Q: The target is the PhoU domain-containing protein from Actinoalloteichus hoggarensis.

Target sequence: MSVTDVVQQLRHAYSRLTTARQAAMVAENAIDEGRDVFDRDTMGSLRPQVDQICRLGRDAADDVRLAHIAIVAAQQFIDDYCVAVAGRGLAEFTPALGPSTARSGTPTALEAAPTDTGSPPNTNADRN

Starting antibody Fv: VH: EVKLVESEGGLVQPGSSMKFSCTASGFTFSNYKMAWVRQVPGKGLEWVANIYISSSSKDYLDSLKSRFIISRDNAKNILYLQMSSLKSEDTATYYCARKDFPLGYAYWGQGTTLTVSS VL: DIVMTQSQKFMSTSVGDRVSVTCKASQNVRQFLAWYQQKPGQSPKALIYSANNRLSGVPDRFTGSGSGTDFTLTINNVQSEDLAYFCQQERYYSGTFGGGTKLEIK

Modelled complex:
């Protein structure tokens, strides 16, 4: 197997991980927004159930963030390997993944996936 | 190229109102949580407000909640900060920033200065 | 709100030195802490995310460590520019910043 063949297989894996990062970003945004709505609607409450819901929401946000961080770390390892075997990283070959420095192989910020999962425009935020 | 450009700052008197805008380009603005962060001259950074991709979900620094309103126009790619009942302690450079989870605030505007002085 | 404390506002050092900038959180933020660098007259620049991960283009002389409430940014081979460093918690929506630490290079 040539270096070119290995790098091509790793580019595909890197691209799949980018898709997973976009899904994690969508999930994080949804969880954060849901927590904010709940917080506003229950402001000042001393009910134990409100405290429990806030903790569960934080745990969910933490879990998504940990998953997202692990995906970014995996992309970094793939990129480091490509630098080691081919002399250059994958980010220079896939600029469509979002803004980056011109000389970096480290994963960069990327666009969030669209959050339009078939939800209509919300005209009554009080019901959420 | 991701670009964030704040509107011109100014000098206002205490009790006045002012509105900043931040024009975004080079990315799909409607997909990102946005923030305002301010910096008092010679001091540190202070988070002011967030707005989620939905225009209706917002978070504020508790002390500013009654006087500041963050908003966005996703069709025009503009983030806003409406400030009312301004005090001398609101004097700062205000930054527009894009939240790039999990990378923090990876993109910032150049900043715009508000001076509140008699 | 969560308070982020950088107890040293100024640190004296020399080019080539190793320095450690500390940050304490008033609540457990796990590893969800970022570090920023700011040059005079410029916007902040993100350096470290999730306590110990460098962003793209950040030299390996910057090392983040810690978890929970106590965090450290270690800077090896300090350069000649005046720079400020800020921590930020990212576990809670407020995204609170520390007060900052400025290096005074001699």
């Amino acid at each position: 197997m040539s270096v070119t063949d290995v790098v091509q297989q790793l580019r595909h894996a890197y691209s799949r991980l980018t898709t997973a990062r976009q899904a994690a970003m969508v999930a994080e945004n949804a969880i954060d927004e849901g927590r904010d709505v709940f917080d506003r609607d229950t402001m000042g409450s001393l009910r134990p159930q409100v405290d429990q819901i806030c903790r569960l929401g934080r745990d969910a946000a933490d879990d998504v963030r940990l998953a997202h961080i692990a995906i970014v770390a995996a992309q970094q390892f793939i990129d480091d390997y490509c630098v080691a075997v081919a002399g250059r990283g994958l980010a220079e070959f896939t600029p469509a993944l979002g803004p980056s420095t011109a000389r970096s192989g480290t994963p960069t910020a990327l666009e969030a996936a669209p959050t339009d999962t078939g939800s209509p425009p919300n005209t009554n935020a009080d019901r959420n | 190229e991701v670009k964030l450009v704040e509107s011109e700052g100014g000098l206002v008197q205490p009790g006045s109102s002012m509105k900043f805008s931040c024009t975004a380009s080079g990315f799909t603005f409607s997909n990102y949580k946005m923030a305002w962060v301010r910096q008092v001259p010679g001091k540190g950074l202070e988070w002011v407000a967030n707005i989620y991709i939905s225009s209706s979900s917002k978070d504020y620094l508790d002390s500013l909640k009654s006087r500041f309103i963050i908003s966005r126009d996703n069709a025009k790619n503009i983030l806003y900060l409406q400030m009312s009942s301004l005090k001398s302690e609101d004097t700062a450079t205000y930054y527009c920033a894009r939240k790039d989870f999990p990378l923090g605030y990876a993109y910032w505007g150049q900043g715009t200065t508000l001076t509140v002085s008699s | 709100d969560i308070v982020m404390t950088q107890s040293q506002k100024f640190m004296s050092t020399s080019v080539g030195d190793r320095v450690s900038v500390t940050c304490k959180a008033s609540q457990n933020v796990r590893q969800f802490l970022a570090w920023y660098q700011q040059k005079p007259g410029q916007s902040p620049k993100a350096l470290i995310y999730s306590a110990n991960n460098r962003l793209s283009g950040v030299p390996d002389r910057f090392t983040g460590s810690g978890s929970g409430t106590d965090f450290t940014l270690t800077i090896n081979n300090v350069q000649s520019e005046d720079l400020a460093y800020f921590c930020q918690q990212e576990r809670y929506y407020s995204g609170t910043f520390g007060g900052g630490t400025k290096l005074e290079i001699k």

A: None of these binders has been made or assayed, so all structures and outcomes are predictions.

Q: Numbering each chain sequentially, what does heavy F101Y do?

A: This CDR-H3 phenylalanine rests against target E28, R65 and H68. The substitution is predicted to be beneficial, and the design becomes the current lead. In a shifted pose, tyrosine still meets those residues, adds target N29 and hydrogen-bonds to D32. Its hydroxyl probably helps by giving that carboxylate a partner while the ring keeps packing.

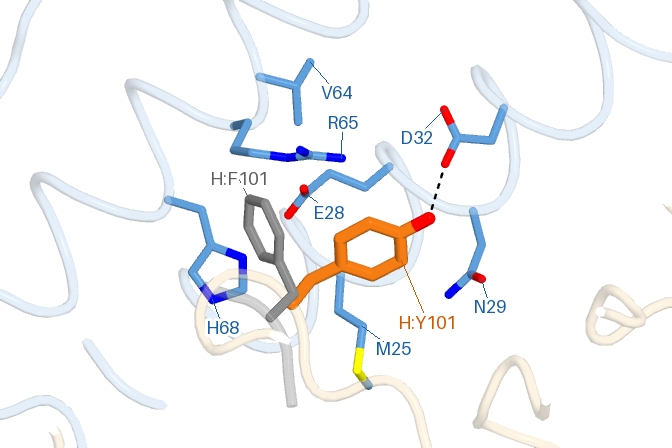
Heavy F101Y is shown near target E28, D32 and R65, with the old side chain gray, the new one orange and target residues blue. These views use one predicted model apiece and draw its polar contacts as dashes; a bond that most other predictions lack is treated as absent in the text.

Q: What about light S56T?

A: The serine, in CDR-L2, has no stable contact with the target. The prediction is neutral, so the current lead stays. Threonine reaches target G105, apparently to little effect.

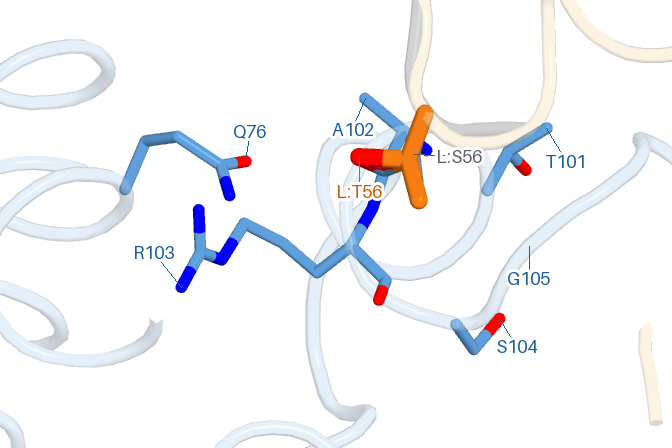
Light S56T is shown with target Q76 and T101 through G105.

Q: How does heavy Y52P + light L55I fare?

A: Heavy Y52, in CDR-H2, lies against target D32, E33 and D36, while light L55, in CDR-L2, makes no lasting contact. The design comes out behind in the prediction. Neither new residue engages the target, and the antibody sits differently. Losing the ring is a plausible cause, though the pair leaves the blame uncertain.

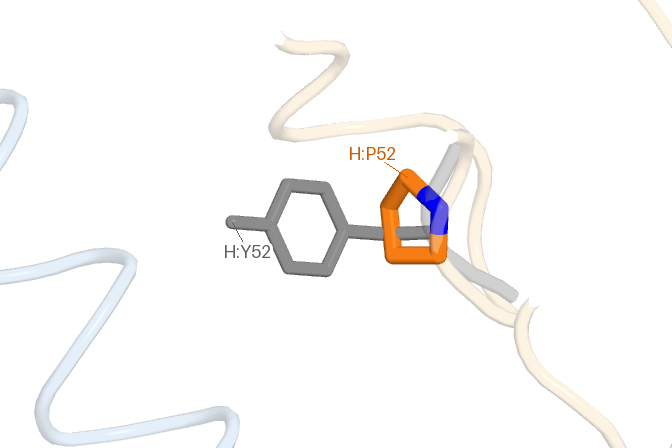
Heavy Y52P is shown with no target residue near enough to draw.

Q: And heavy Y52K + light R91Y?

A: Heavy Y52 covers that acidic patch, and light R91, in CDR-L3, touches target R58 and forms a salt bridge with D62. This pair is predicted to bind worse. Lysine gains a salt bridge to target D36, but heavy S54 and S57 lose their hydrogen bonds to target E33. Light Y91 hydrogen-bonds to target D62 without the charge pairing. Either substitution could be responsible.

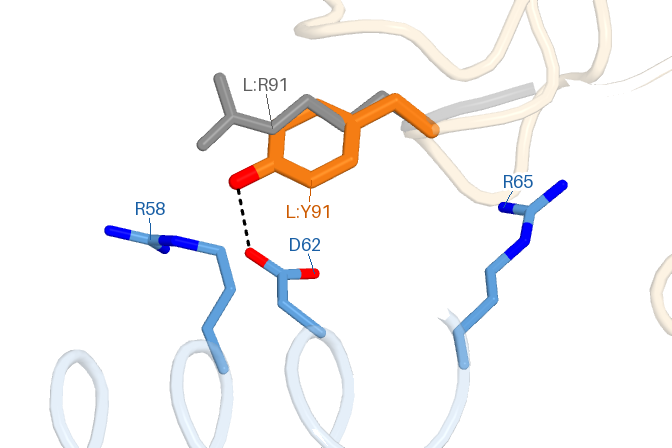
Light R91Y is shown beside target R58, D62 and R65.

Q: What happens with heavy Y52G alone?

A: The tyrosine spans target D32, E33 and D36, and replacing it is predicted to be deleterious. Glycine holds none of those contacts, and the hydrogen bond from heavy Y101 to target D32 disappears as the pose shifts. The ring may therefore also help position its neighbors.

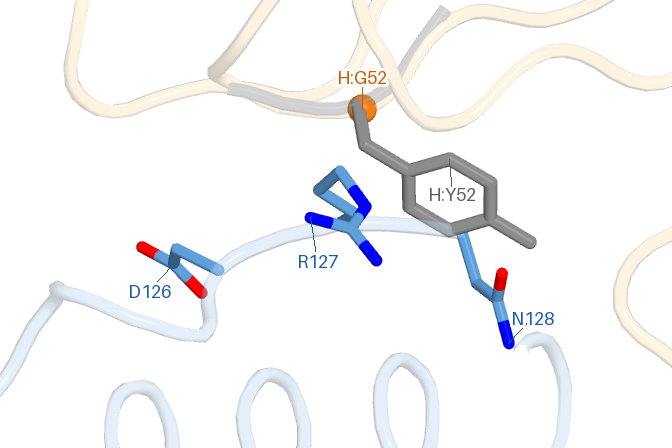
Heavy Y52G is shown with target D126, R127 and N128.

Q: What does light Y93S do?

A: This CDR-L3 tyrosine has no consistent target partner. The design comes out ahead in the prediction and becomes the current lead. The pose shifts, but serine has no consistent partner here either, so the contacts do not explain the gain.

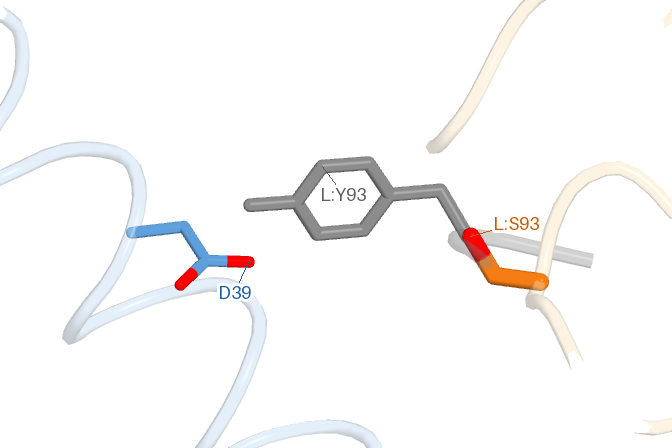
Light Y93S is shown near target D39.

Q: How about heavy G26Y + heavy R98V?

A: Heavy G26, in CDR-H1, grazes target A112, and heavy R98, in CDR-H3, hydrogen-bonds to the backbone of target L110. The pair is predicted to be neutral and is not kept. Both positions lose contact, while heavy D100 gains a salt bridge to target R21, which may compensate.

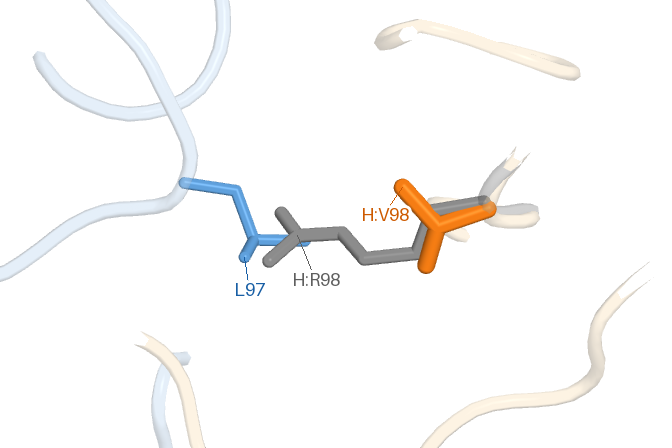
Heavy R98V is shown with target L97.

Q: And heavy Y52F?

A: In the current lead, the tyrosine leans on target D32 and E33. Predicted binding is about the same, so tyrosine stays. Phenylalanine covers both residues plus D36, and salt bridges appear from heavy K33 to target D32 and from heavy D59 to target R40. The ring seems to matter more here than the hydroxyl.

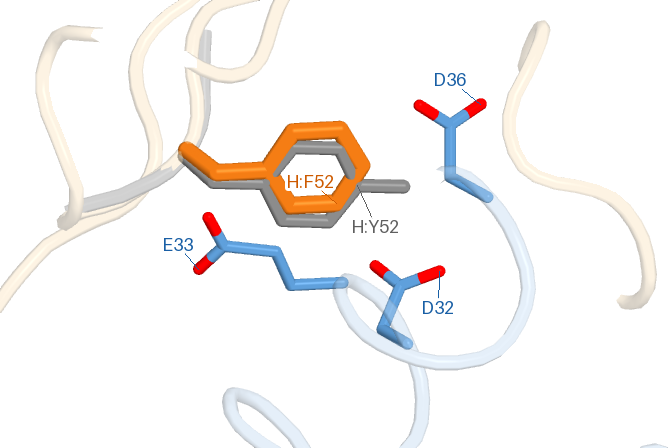
Heavy Y52F is shown beside target D32, E33 and D36.

Q: What does heavy Y52V give?

A: It replaces the same ring over target D32 and E33, and is predicted to bind worse. Valine makes no lasting contact, and the hydrogen bonds from heavy S57 to target E33 and heavy Y101 to target D32 are lost. It is probably too short to span the patch.

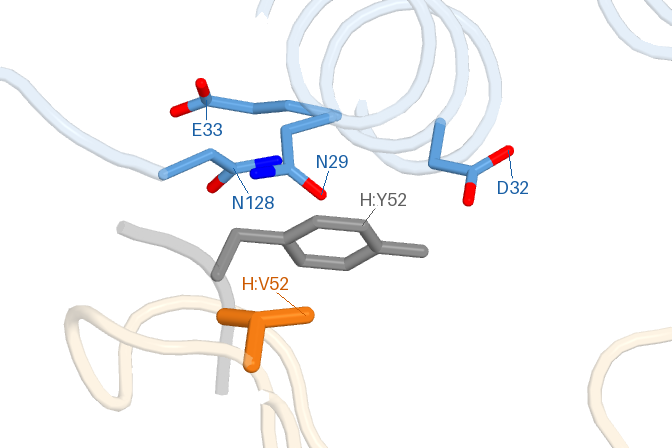
Heavy Y52V is shown with target N29, D32, E33 and N128.

Q: What about light F32Y?

A: This CDR-L1 phenylalanine sits against target D62, R65 and L66. The substitution is predicted to be strongly deleterious. The antibody cannot be placed reliably, so there are no new contacts to interpret. Perhaps the site cannot accommodate a hydroxyl, but that is conjecture.

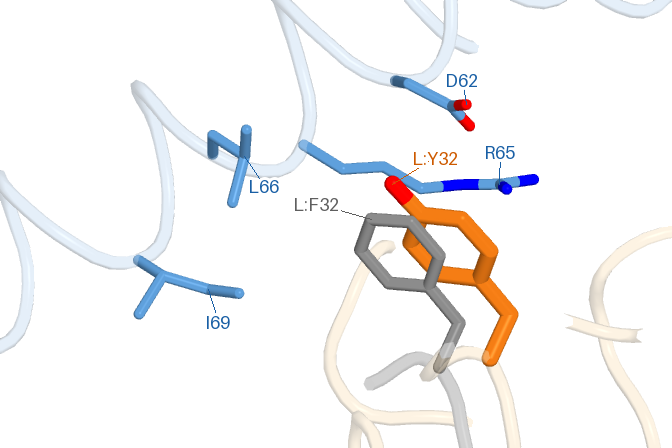
Light F32Y is shown with target D62, R65, L66 and I69.

Q: How does heavy Y101K + heavy Y107F fare?

A: Both are in CDR-H3. Heavy Y101 contacts target M25, E28, N29 and R65 and hydrogen-bonds to D32, while heavy Y107 contacts target A109 and hydrogen-bonds to E111. The design comes out far behind in the prediction. Lysine forms salt bridges with target E28 and D32 but lies near the positive R65, and phenylalanine only brushes A109. Repulsion, lost ring packing and the missing E111 bond could all contribute.

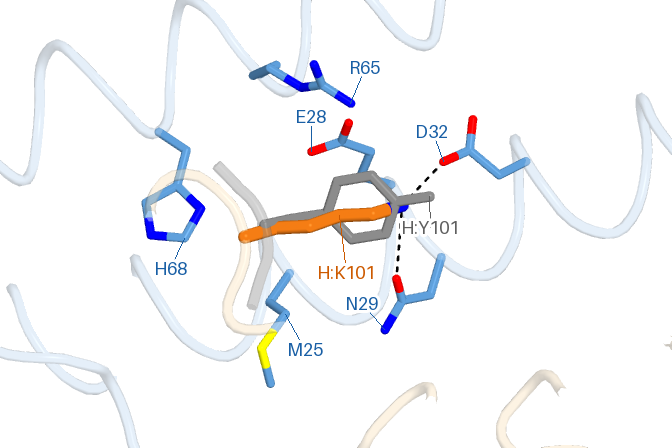
Heavy Y101K is shown among target M25, E28, N29, D32, R65 and H68.

Q: And heavy K33R + heavy D59S?

A: Heavy K33, in CDR-H1, only skims target N29 and D32, while heavy D59, in CDR-H2, puts a negative charge near target D36. The pair is predicted to bind better, making this design the current lead. Arginine forms a salt bridge with target D32, serine lightly touches D36, and heavy Y52 gains a hydrogen bond to target D36. Adding attraction and removing repulsion should both suit this acidic helix, though their shares are unknown.

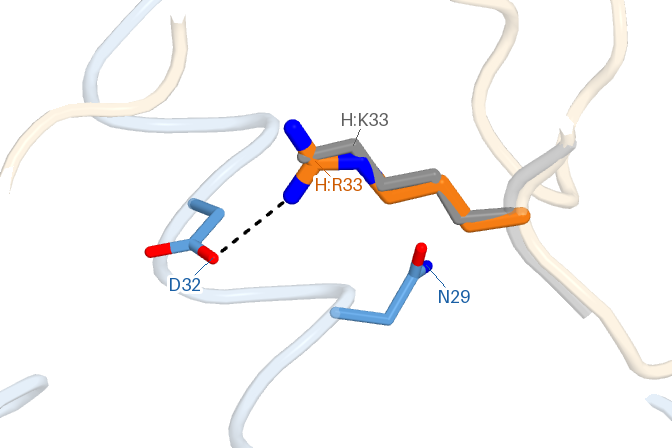
Heavy K33R is shown beside target N29 and D32.

Q: What does heavy R33N do?

A: The arginine pairs with target D32, and replacing it is predicted to be deleterious. Asparagine hydrogen-bonds to target N29 instead. That short, neutral side chain apparently cannot make up for the salt bridge.

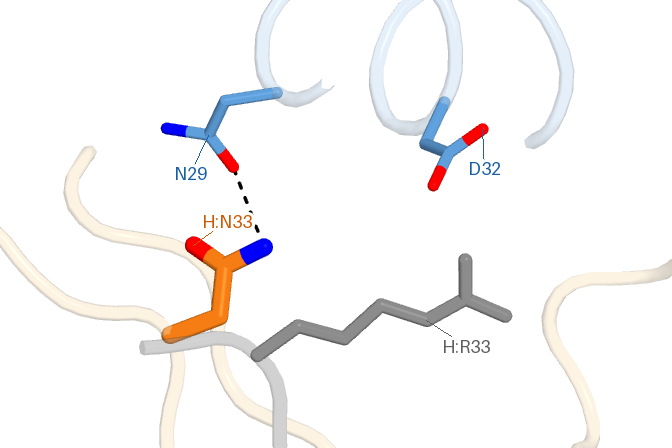
Heavy R33N is shown beside target N29 and D32.

Q: How about heavy Y52L?

A: The tyrosine now contacts target N29, D32, E33 and D36, with hydrogen bonds to D36 and the D32 backbone. The design falls behind in the prediction. Leucine keeps only the packing against target D32 and E33, and heavy Y101 loses its hydrogen bond to target D32. Hydrophobic bulk seems a poor replacement for a flat ring.

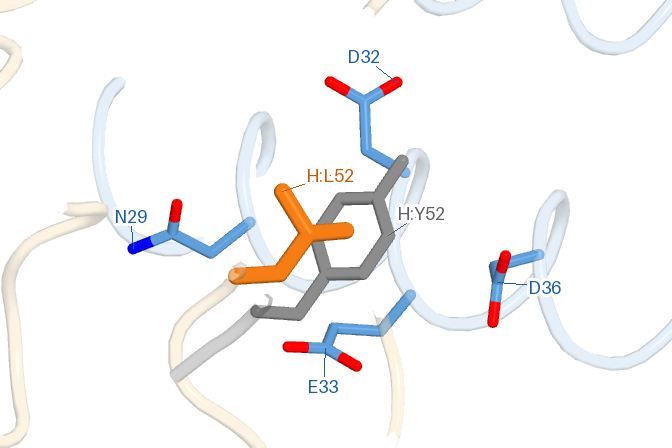
Heavy Y52L is shown with target N29, D32, E33 and D36.

Q: And heavy Y101F + heavy L103Q?

A: Heavy Y101 lies along target M25, E28 and N29 and hydrogen-bonds to D32, while its CDR-H3 neighbor, heavy L103, rests on target T108. The pair is predicted to bind worse. Phenylalanine meets target M25, E28 and R65 without the hydrogen bond, and glutamine merely grazes R21, V72 and L110. This fits the earlier gain from the hydroxyl, although losing the leucine may also cost something.

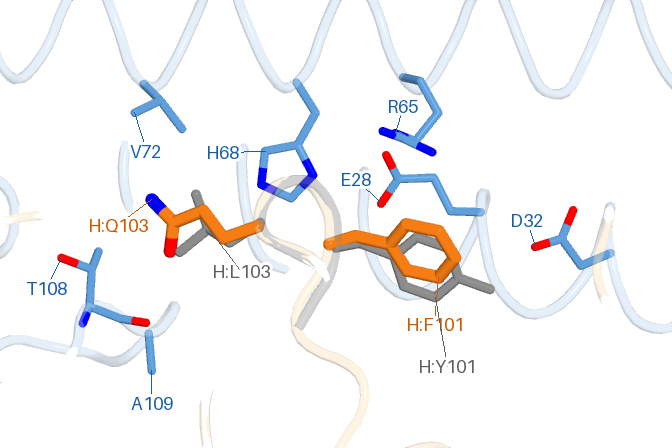
Heavy Y101F + heavy L103Q is shown with target residues including E28, D32, R65, V72 and T108.

Q: Which design is best overall?

A: The current lead, carrying heavy K33R + heavy D59S + heavy F101Y + light Y93S, is predicted to bind far better than the start, with a confidently modelled interface. In this model, light S93 also hydrogen-bonds to target D36.

Final sequence: VH: EVKLVESEGGLVQPGSSMKFSCTASGFTFSNYRMAWVRQVPGKGLEWVANIYISSSSKSYLDSLKSRFIISRDNAKNILYLQMSSLKSEDTATYYCARKDYPLGYAYWGQGTTLTVSS VL: DIVMTQSQKFMSTSVGDRVSVTCKASQNVRQFLAWYQQKPGQSPKALIYSANNRLSGVPDRFTGSGSGTDFTLTINNVQSEDLAYFCQQERYSSGTFGGGTKLEIK

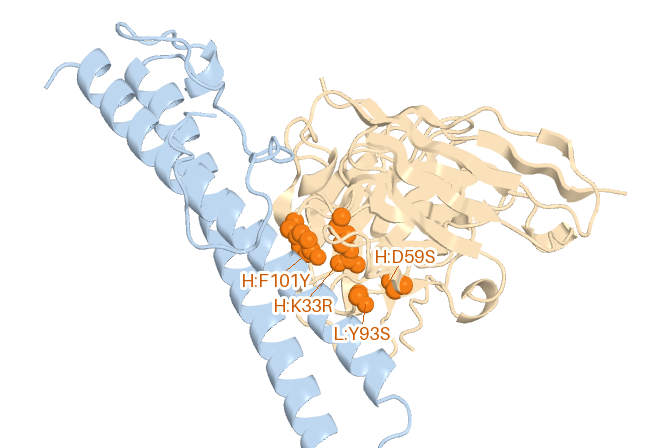
The whole complex is shown with the target pale blue, the binder pale orange and the substituted side chains as orange spheres.

Q: So what does this target want from a binder?

A: Against the target's acidic helix, from E28 to D36, the predictions favor aromatic rings and well-placed hydrogen-bond donors. That means tyrosine at heavy 101, tyrosine or phenylalanine at heavy 52, and arginine at heavy 33 facing target D32, together with a neutral serine at heavy 59. Serine is also favored over tyrosine at light 93, for unclear reasons.

Along target D62 to V72, the predictions favor keeping phenylalanine at light 32. The model also pairs light R30 and R91 with target D62 and sets heavy P102 against target H68, I69 and V72, though no design isolates those roles.

They argue against small or aliphatic residues at heavy 52, asparagine at heavy 33 and tyrosine at light 32. Positive charge alone appears insufficient, since the paired substitutions placing lysine at heavy 52 or 101 are predicted to bind worse despite their new salt bridges.